Engineer: The target is the arginine transport ATP-binding protein ArtM from Halolactibacillus sp. JCM 19043: MFPLLTVREHVIYFLKAYDKPVNDEMIDKLFDRFDLLDKQDKMGNELSKGMMQKVSICCALAVDPKVLIFDEPMVGLDPKAIKELKSIILELKEAGKIVLISTHMLEMVESLWDQVILMDKGKMIGSYDKESMGAMDLEELFFKKTGDDHE

The starting minibinder is: GEPFVFFFGGFVSVVVYVNPKDPEEIYKEIKELVEKLLKIYQKENGDDEFRDKYEKIVNNPKNISEALSELIVLLFKLLRALRKLKKKKH

Predicted structure:
């Protein structure tokens, strides 16, 4: 986060840093999706935590990398932004991108995952795909593995 | 190389990834990324346990899927450690 750059300048900075063309139409569309069009002239030091999260997501998407890593991306987002982020993640999947998401908001990612790595106290306690999961959802699996592991 | 961007958040209870690609292709991309981040981390801290954990994973893989899962976990831990260094720098 650069406190003296505007919202739009953040995206332009990352595009230039990654040797990507500045495409104003693409930037406008991203800002529209996250309700940032009317806020794009705000400085980094004027942003709420939720707005900073949205700007960071827009920067990642604008660069269009092969691997996108989201560390607790839902925290601080309003419900409309969460819905939009979910839609974007599905678009990235269709485009063949590698998307890594860390979260404790299991219900928010239930519709998104292909593989899950369960963590407890910094340790991996299991790795599953849809086939090995069966009908169990992530929340059930997490409680089963962390609350009671009946051998 | 392809660029990547990441976000920082709280502690992880579940790591989920979304990718229809071959595990070997994913492994290659994640391994390369971890190596880049390790070099950055070591310039700031010298020798550390992250390098040791990485070497153990890549030099003794039982299978690609297991190694990939361990690398992804290491990646998130490394990214969080790098974030903490940024906060302490003045």
């Amino acid at each position: 986060m650069f406190p003296l750059l505007t919202v739009r300048e953040h995206v332009i900075y990352f595009l230039k840093a990654y040797d990507k063309p500045v495409n104003d139409e693409m930037i406008d569309k991203l800002f529209d999706r996250f309700d940032l069009l009317d806020k794009q002239d705000k400085m980094g030091n004027e942003l709420s935590k939720g707005m900073m999260q949205k700007v960071s997501i827009c920067c990642a998407l604008a660069v269009d990398p092969k691997v996108l890593i989201f560390d607790e991306p839902m925290v601080g987002l309003d419900p409309k932004a969460i819905k939009e982020l979910k839609s974007i993640i599905l678009e990235l999947k269709e485009a063949g991108k590698i998307v890594l998401i860390s979260t404790h908001m299991l219900e928010m990612v239930e519709s998104l995952w292909d593989q899950v790595i369960l963590m407890d106290k910094g340790k991996m306690i299991g790795s599953y795909d849809k086939e090995s999961m069966g009908a169990m959802d992530l929340e059930e699996l997490f409680f089963k593995k962390t609350g009671d592991d009946h051998e | 190389g392809e660029p990547f961007v990441f976000f920082f958040g709280g502690f992880v209870s579940v790591v989920v990834y979304v990718n229809p690609k071959d595990p070997e292709e994913i492994y290659k991309e994640i391994k390369e990324l971890v190596e880049k981040l390790l070099k950055i981390y070591q310039k700031e801290n010298g020798d550390d346990e992250f390098r040791d954990k990485y070497e153990k994973i890549v030099n003794n893989p039982k299978n690609i899927s297991e190694a990939l899962s361990e690398l992804i976990v290491l990646l998130f831990k490394l990214l969080r450690a790098l974030r903490k260094l940024k906060k302490k720098k003045h």

Where does it sit?

Analyst: Binder residues 14 to 18 form a strand pairing with target V99 to T103 on one side and D114 to I117 on the other. The binder's third helix covers target I69, L100 and I117. All structures and binding changes here are computed, not measured.

Engineer: Binder F7 rests against target S56, I57 and A60, and binder V73 against target M119 and M124. Is F7V with V73K an upgrade?

Analyst: No, a predicted downgrade, with no reliable placement on the target. Shrinking the ring or putting charge beside the methionines could each be responsible.

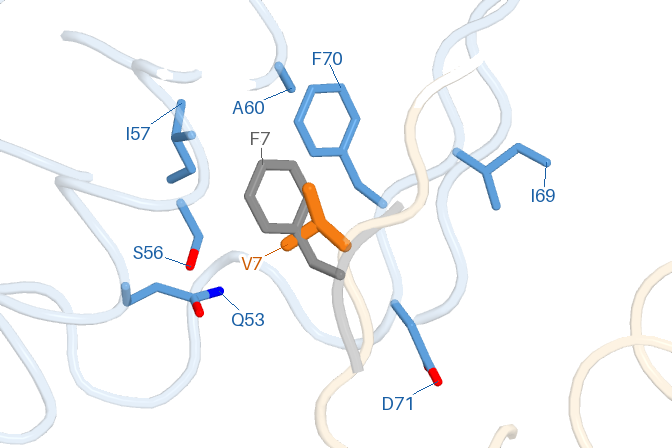
F7V near target S56, I57 and A60, with the old side chain gray, the new one orange and target residues blue. Each close-up shows one of several predicted models, with close polar atoms joined by dashes; only those that persist from model to model count as bonds in the text.

Engineer: Next, Y17D with V73R. Binder Y17 lies against target L100 and hydrogen-bonds to Q115. Which binds more tightly, this variant or the start?

Analyst: The start, by a wide predicted margin. The variant's position is again uncertain. Both swaps put charge against greasy surface, a plausible cost.

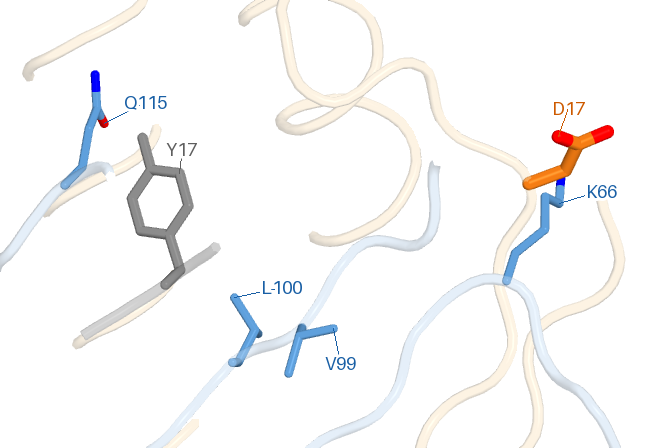
Y17D laid onto the earlier pose, near target L100 and Q115.

Engineer: Binder S13 touches target H104 and F142, and binder N19 touches target I98 and D114. What is the net effect of S13P with N19S?

Analyst: A predicted gain, making this the working design. P13 adds target T103 and may stiffen its loop, while S19 adds a hydrogen bond to target K97's backbone. Either could help.

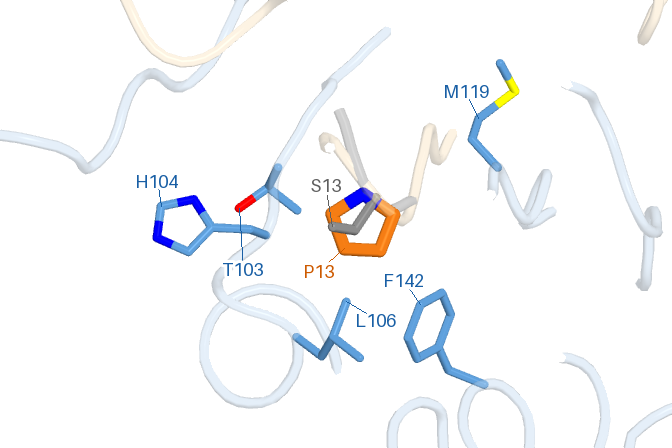
S13P beside target T103, H104 and F142.

Engineer: Tag Y17E, V18R, K21F and I30V together: better, worse or tie? Besides Y17's contacts, binder V18 meets target I89, K93 and L112, K21 meets target I98, and I30 grazes it.

Analyst: Worse, as modelled. The binder shifts, and none of the four keeps a stable contact. Two new charges probably disrupt the strand's nonpolar packing.

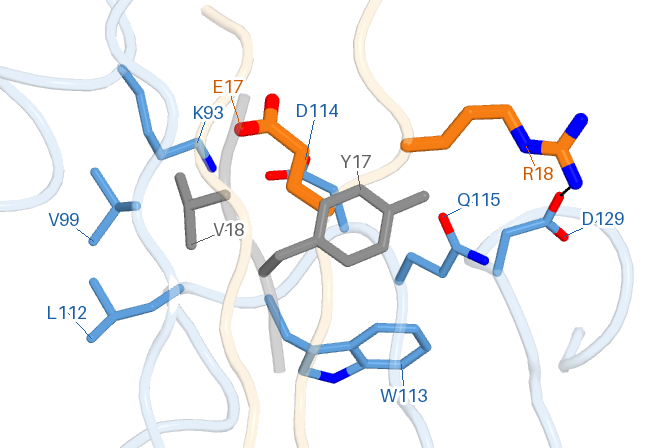
Y17E and V18R near target K93, L112 and Q115.

Engineer: Binder E2 and V5 have no lasting target contact. After E2F and V5N, is binding more or less avid?

Analyst: More avid, the prediction suggests, so both carry forward. Neither new residue holds the target. Binder F11 gains target K121 and V73 loses target M124, which hardly explains the improvement.

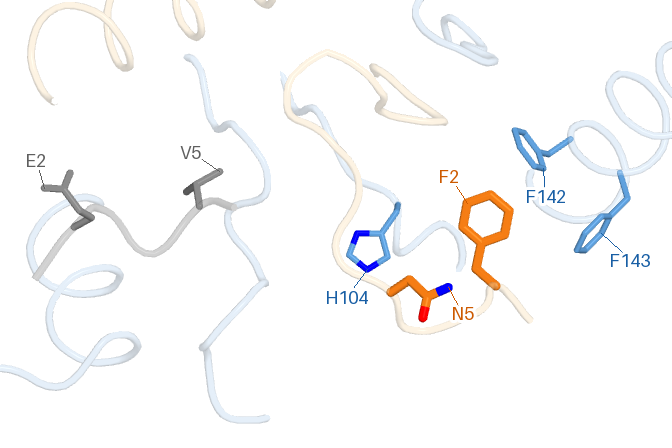
V5N and E2F, with the old binder laid onto the new pose and target H104, F142 and F143 drawn.

Engineer: Binder F4 makes no stable contact, while V15 sits against target S102 and pairs with I117. Would F4Y with V15R bind less well than the working design?

Analyst: Yes, less well by prediction. The binder moves, Y4 merely brushes target D71, and R15 loses the pairing, only grazing target Q115. Arginine is probably too long and charged there.

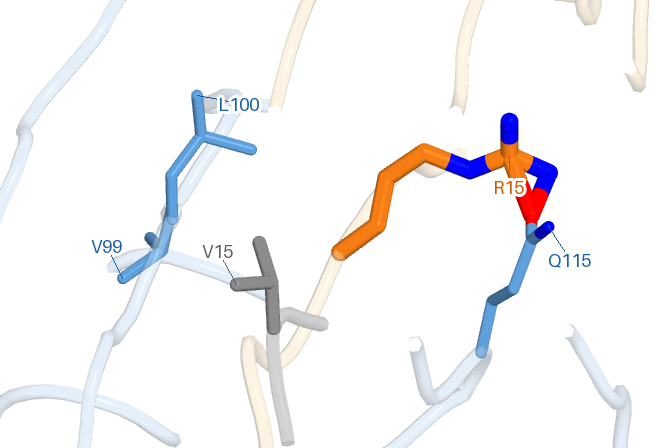
V15R near target V99, L100 and Q115, with the old binder laid onto the new pose.

Engineer: Is F4L with F76E an upgrade? Binder F76 nestles among target I69, D71 and L100 to S102.

Analyst: No, a computed downgrade. L4 stays disengaged and E76 only skims target S102. Replacing a broad ring with an acid near target D71 likely costs packing and adds repulsion.

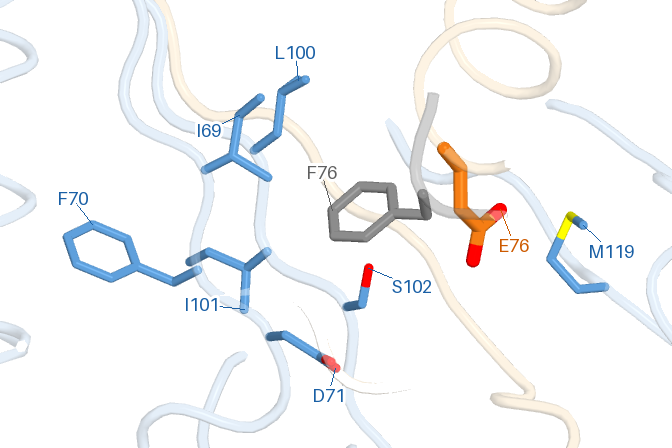
F76E among target I69, D71, L100 and S102.

Engineer: Binder G10 has no regular partner, and K77 hydrogen-bonds to target G122's backbone. Which binds more tightly, G10A with K77G or the working design?

Analyst: Neither; the predictions look equivalent, so the working design stays. Neither new residue engages the target, suggesting the lost hydrogen bond matters little.

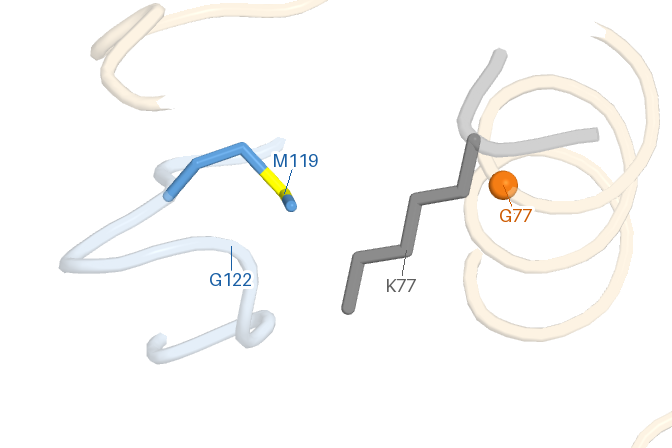
K77G near target M119 and G122.

Engineer: What is the net effect of P3A with V15L? Binder P3 has no lasting contact, and V15 still meets target S102 and I117.

Analyst: A predicted gain, and both are kept. A3 touches target A60 and P65 and pairs with V67 and I69, while binder G1 and N5 also gain backbone bonds. Unlike proline, alanine has a backbone NH, which may let this strand pair up. L15 additionally reaches target M119, so the credit is unresolved.

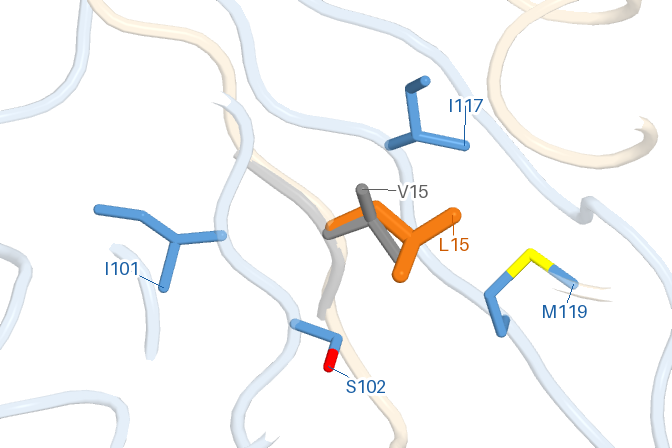
V15L beside target S102, I117 and M119.

Engineer: Tag P13V with F76L. Binder P13 touches target H104 and F142 and bonds to M119's backbone, while F76 covers target I69 and L100 to S102.

Analyst: Far worse, as computed. V13 keeps only glancing contacts, L76 just brushes target I69, and the first strand loses some pairing. The loop and helix probably both lose their grip.

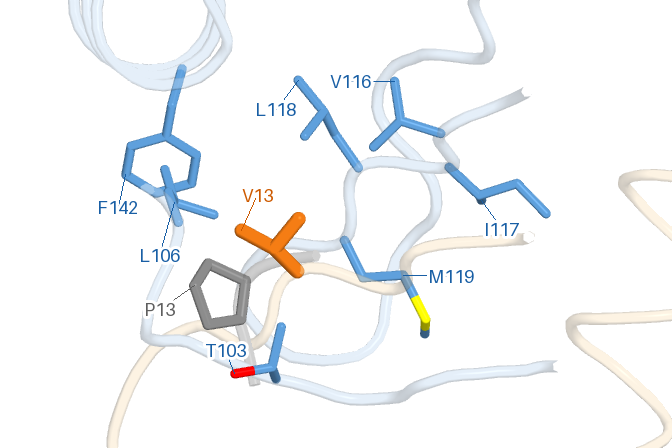
P13V near target T103, M119 and F142.

Engineer: Now N5F, F8G, V12P and P20K. Binder N5 bonds to target Q53 and I69, F8 grazes target D71, V12 meets target E72, S102 and T103, and P20 meets target K93 and G96. More or less avid?

Analyst: Apparently neither; predicted binding is unchanged, and nothing is kept. F5 loses those bonds, G8 still grazes, and P12 drops target E72, but K20 forms a salt bridge with target E94. Gains may offset losses.

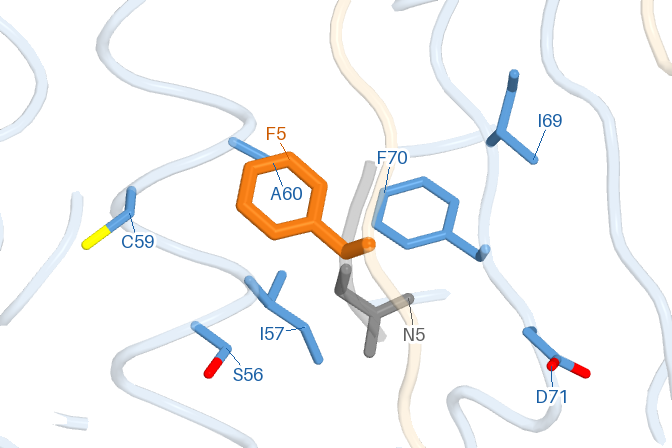
N5F near target S56, I69 and D71.

Engineer: Would N5Q with F76L bind less well? Binder N5 also lies against target S56 and F70, and F76's contacts are as before.

Analyst: Yes, less well in the model. Q5 keeps its contacts and adds target I57 and D71, yet L76 again only skims target I69. The missing ring is the likelier cause.

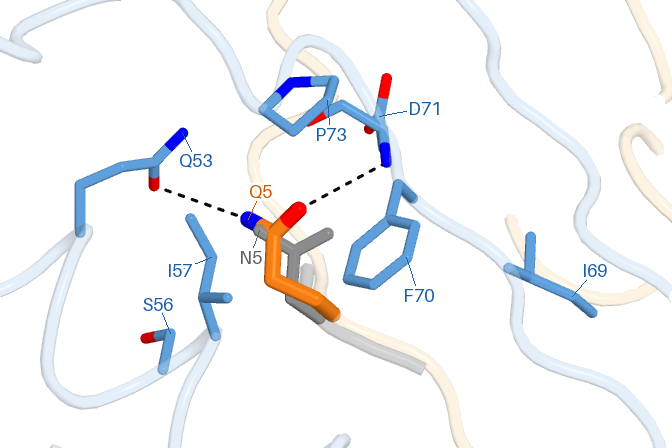
N5Q among target Q53, S56, I57 and D71.

Engineer: Is F7L, F8Y, F76K and L79N together an upgrade? Binder F7 now touches target Q53 and V75, F8 grazes target D71, and F76 and L79 share target I69.

Analyst: No, a large predicted downgrade. L7 and Y8 only brush target D71, and N79 disengages. K76 forms a salt bridge with target D71, apparently too little to repay the lost nonpolar packing.

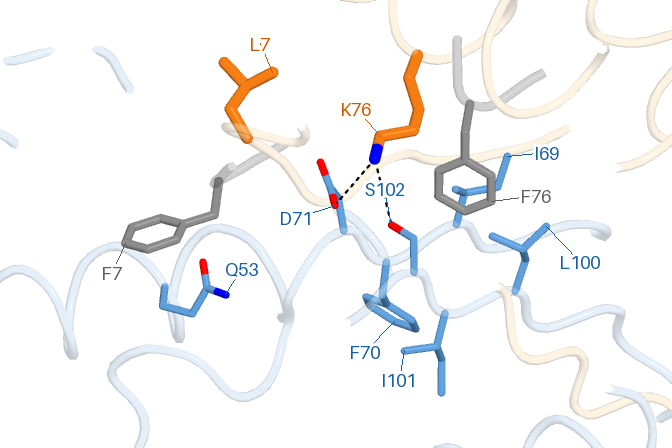
F76K and F7L near target Q53, I69 and D71.

Engineer: Binder F6 grazes target S56, and S19 contacts target K97, I98 and D114. Compare F6S plus S19D with the working design: which is tighter?

Analyst: The working design, by prediction. S6 gains a hydrogen bond to target D71, but D19 keeps only its backbone bond to target D114. The two neighbouring acids may repel.

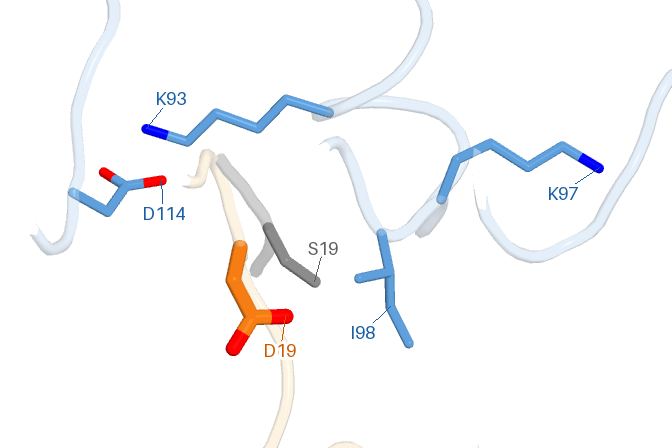
S19D near target K97, I98 and D114.

Engineer: What is the net effect of F8Y, L33I, I72Y and F76M? Binder F8 grazes target D71, L33 grazes target V67 and I69, I72 meets target I117, and F76 has its usual pocket.

Analyst: A predicted loss. Y8 changes little, I33 settles on target V67, and Y72 reaches target L100 and hydrogen-bonds to S102. But M76 scarcely meets target I69, so losing the ring may outweigh those additions.

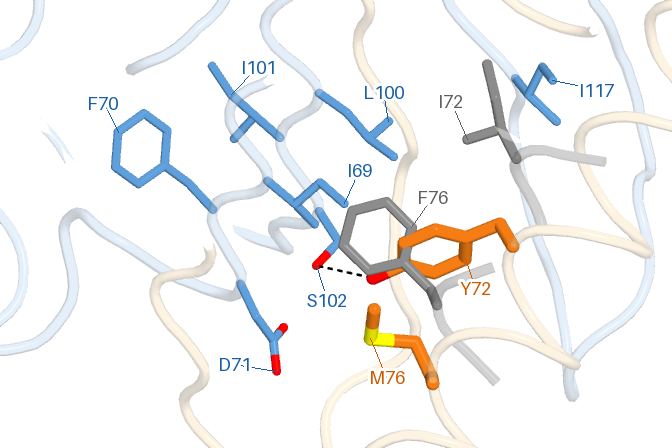
F76M and I72Y near target I69, L100, S102 and I117.

Engineer: Tag F4V, Y17R, S69D and R80F together. Binder F4 touches target I69, Y17 touches target L100 and Q115, S69 meets target I117, M124 and S127, and R80 now has no stable partner.

Analyst: Better, as predicted, and all are kept. The four positions retain their contacts, so the cause is unclear, though binder F6 and G9 gain target D71. Arginine's long stem can evidently cover target L100, so the earlier trouble at binder position 17 may reflect shorter, acidic side chains rather than charge as such.

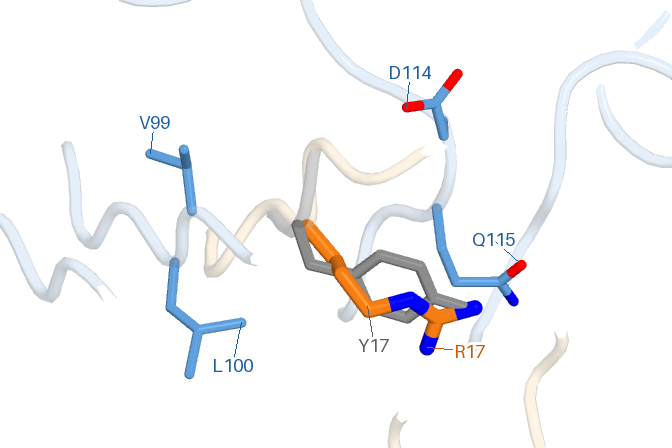
Y17R beside target L100, D114 and Q115.

Engineer: Which design is best overall?

Analyst: That one, predicted to bind far better than the start, with a confidently modelled interface. It carries E2F, P3A, F4V, V5N, S13P, V15L, Y17R, N19S, S69D and R80F: GFAVNFFFGGFVPVLVRVSPKDPEEIYKEIKELVEKLLKIYQKENGDDEFRDKYEKIVNNPKNISEALDELIVLLFKLLFALRKLKKKKH

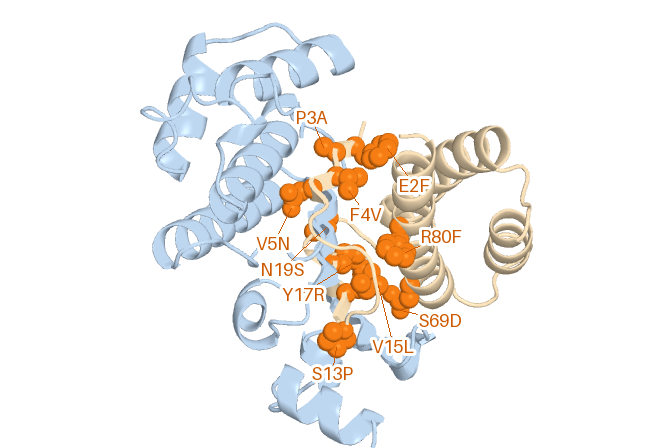
The final complex, with the target pale blue, the binder pale orange and side chains changed from the start as orange spheres.

Engineer: What does this target want from a binder?

Analyst: The predictions favor backbone pairing by two binder strands, backed by nonpolar packing, though every swap comes with others, so individual roles are inferred. The first strand runs along target V67 to D71, with alanine preferred to proline at binder position 3. The second suits leucine at 15, valine at 18 and a side chain long enough to cover target L100 at 17, flanked by proline at 13 and serine at 19.

On the binder's helix, they favor keeping F76 over target I69 and L100, since every variant replacing it fares worse, along with nonpolar V73 and L79. Binder K77 looks dispensable. They argue against acids at binder positions 17 and 19, charge at 15, 18 or 73, and trading nonpolar packing for a lone salt bridge.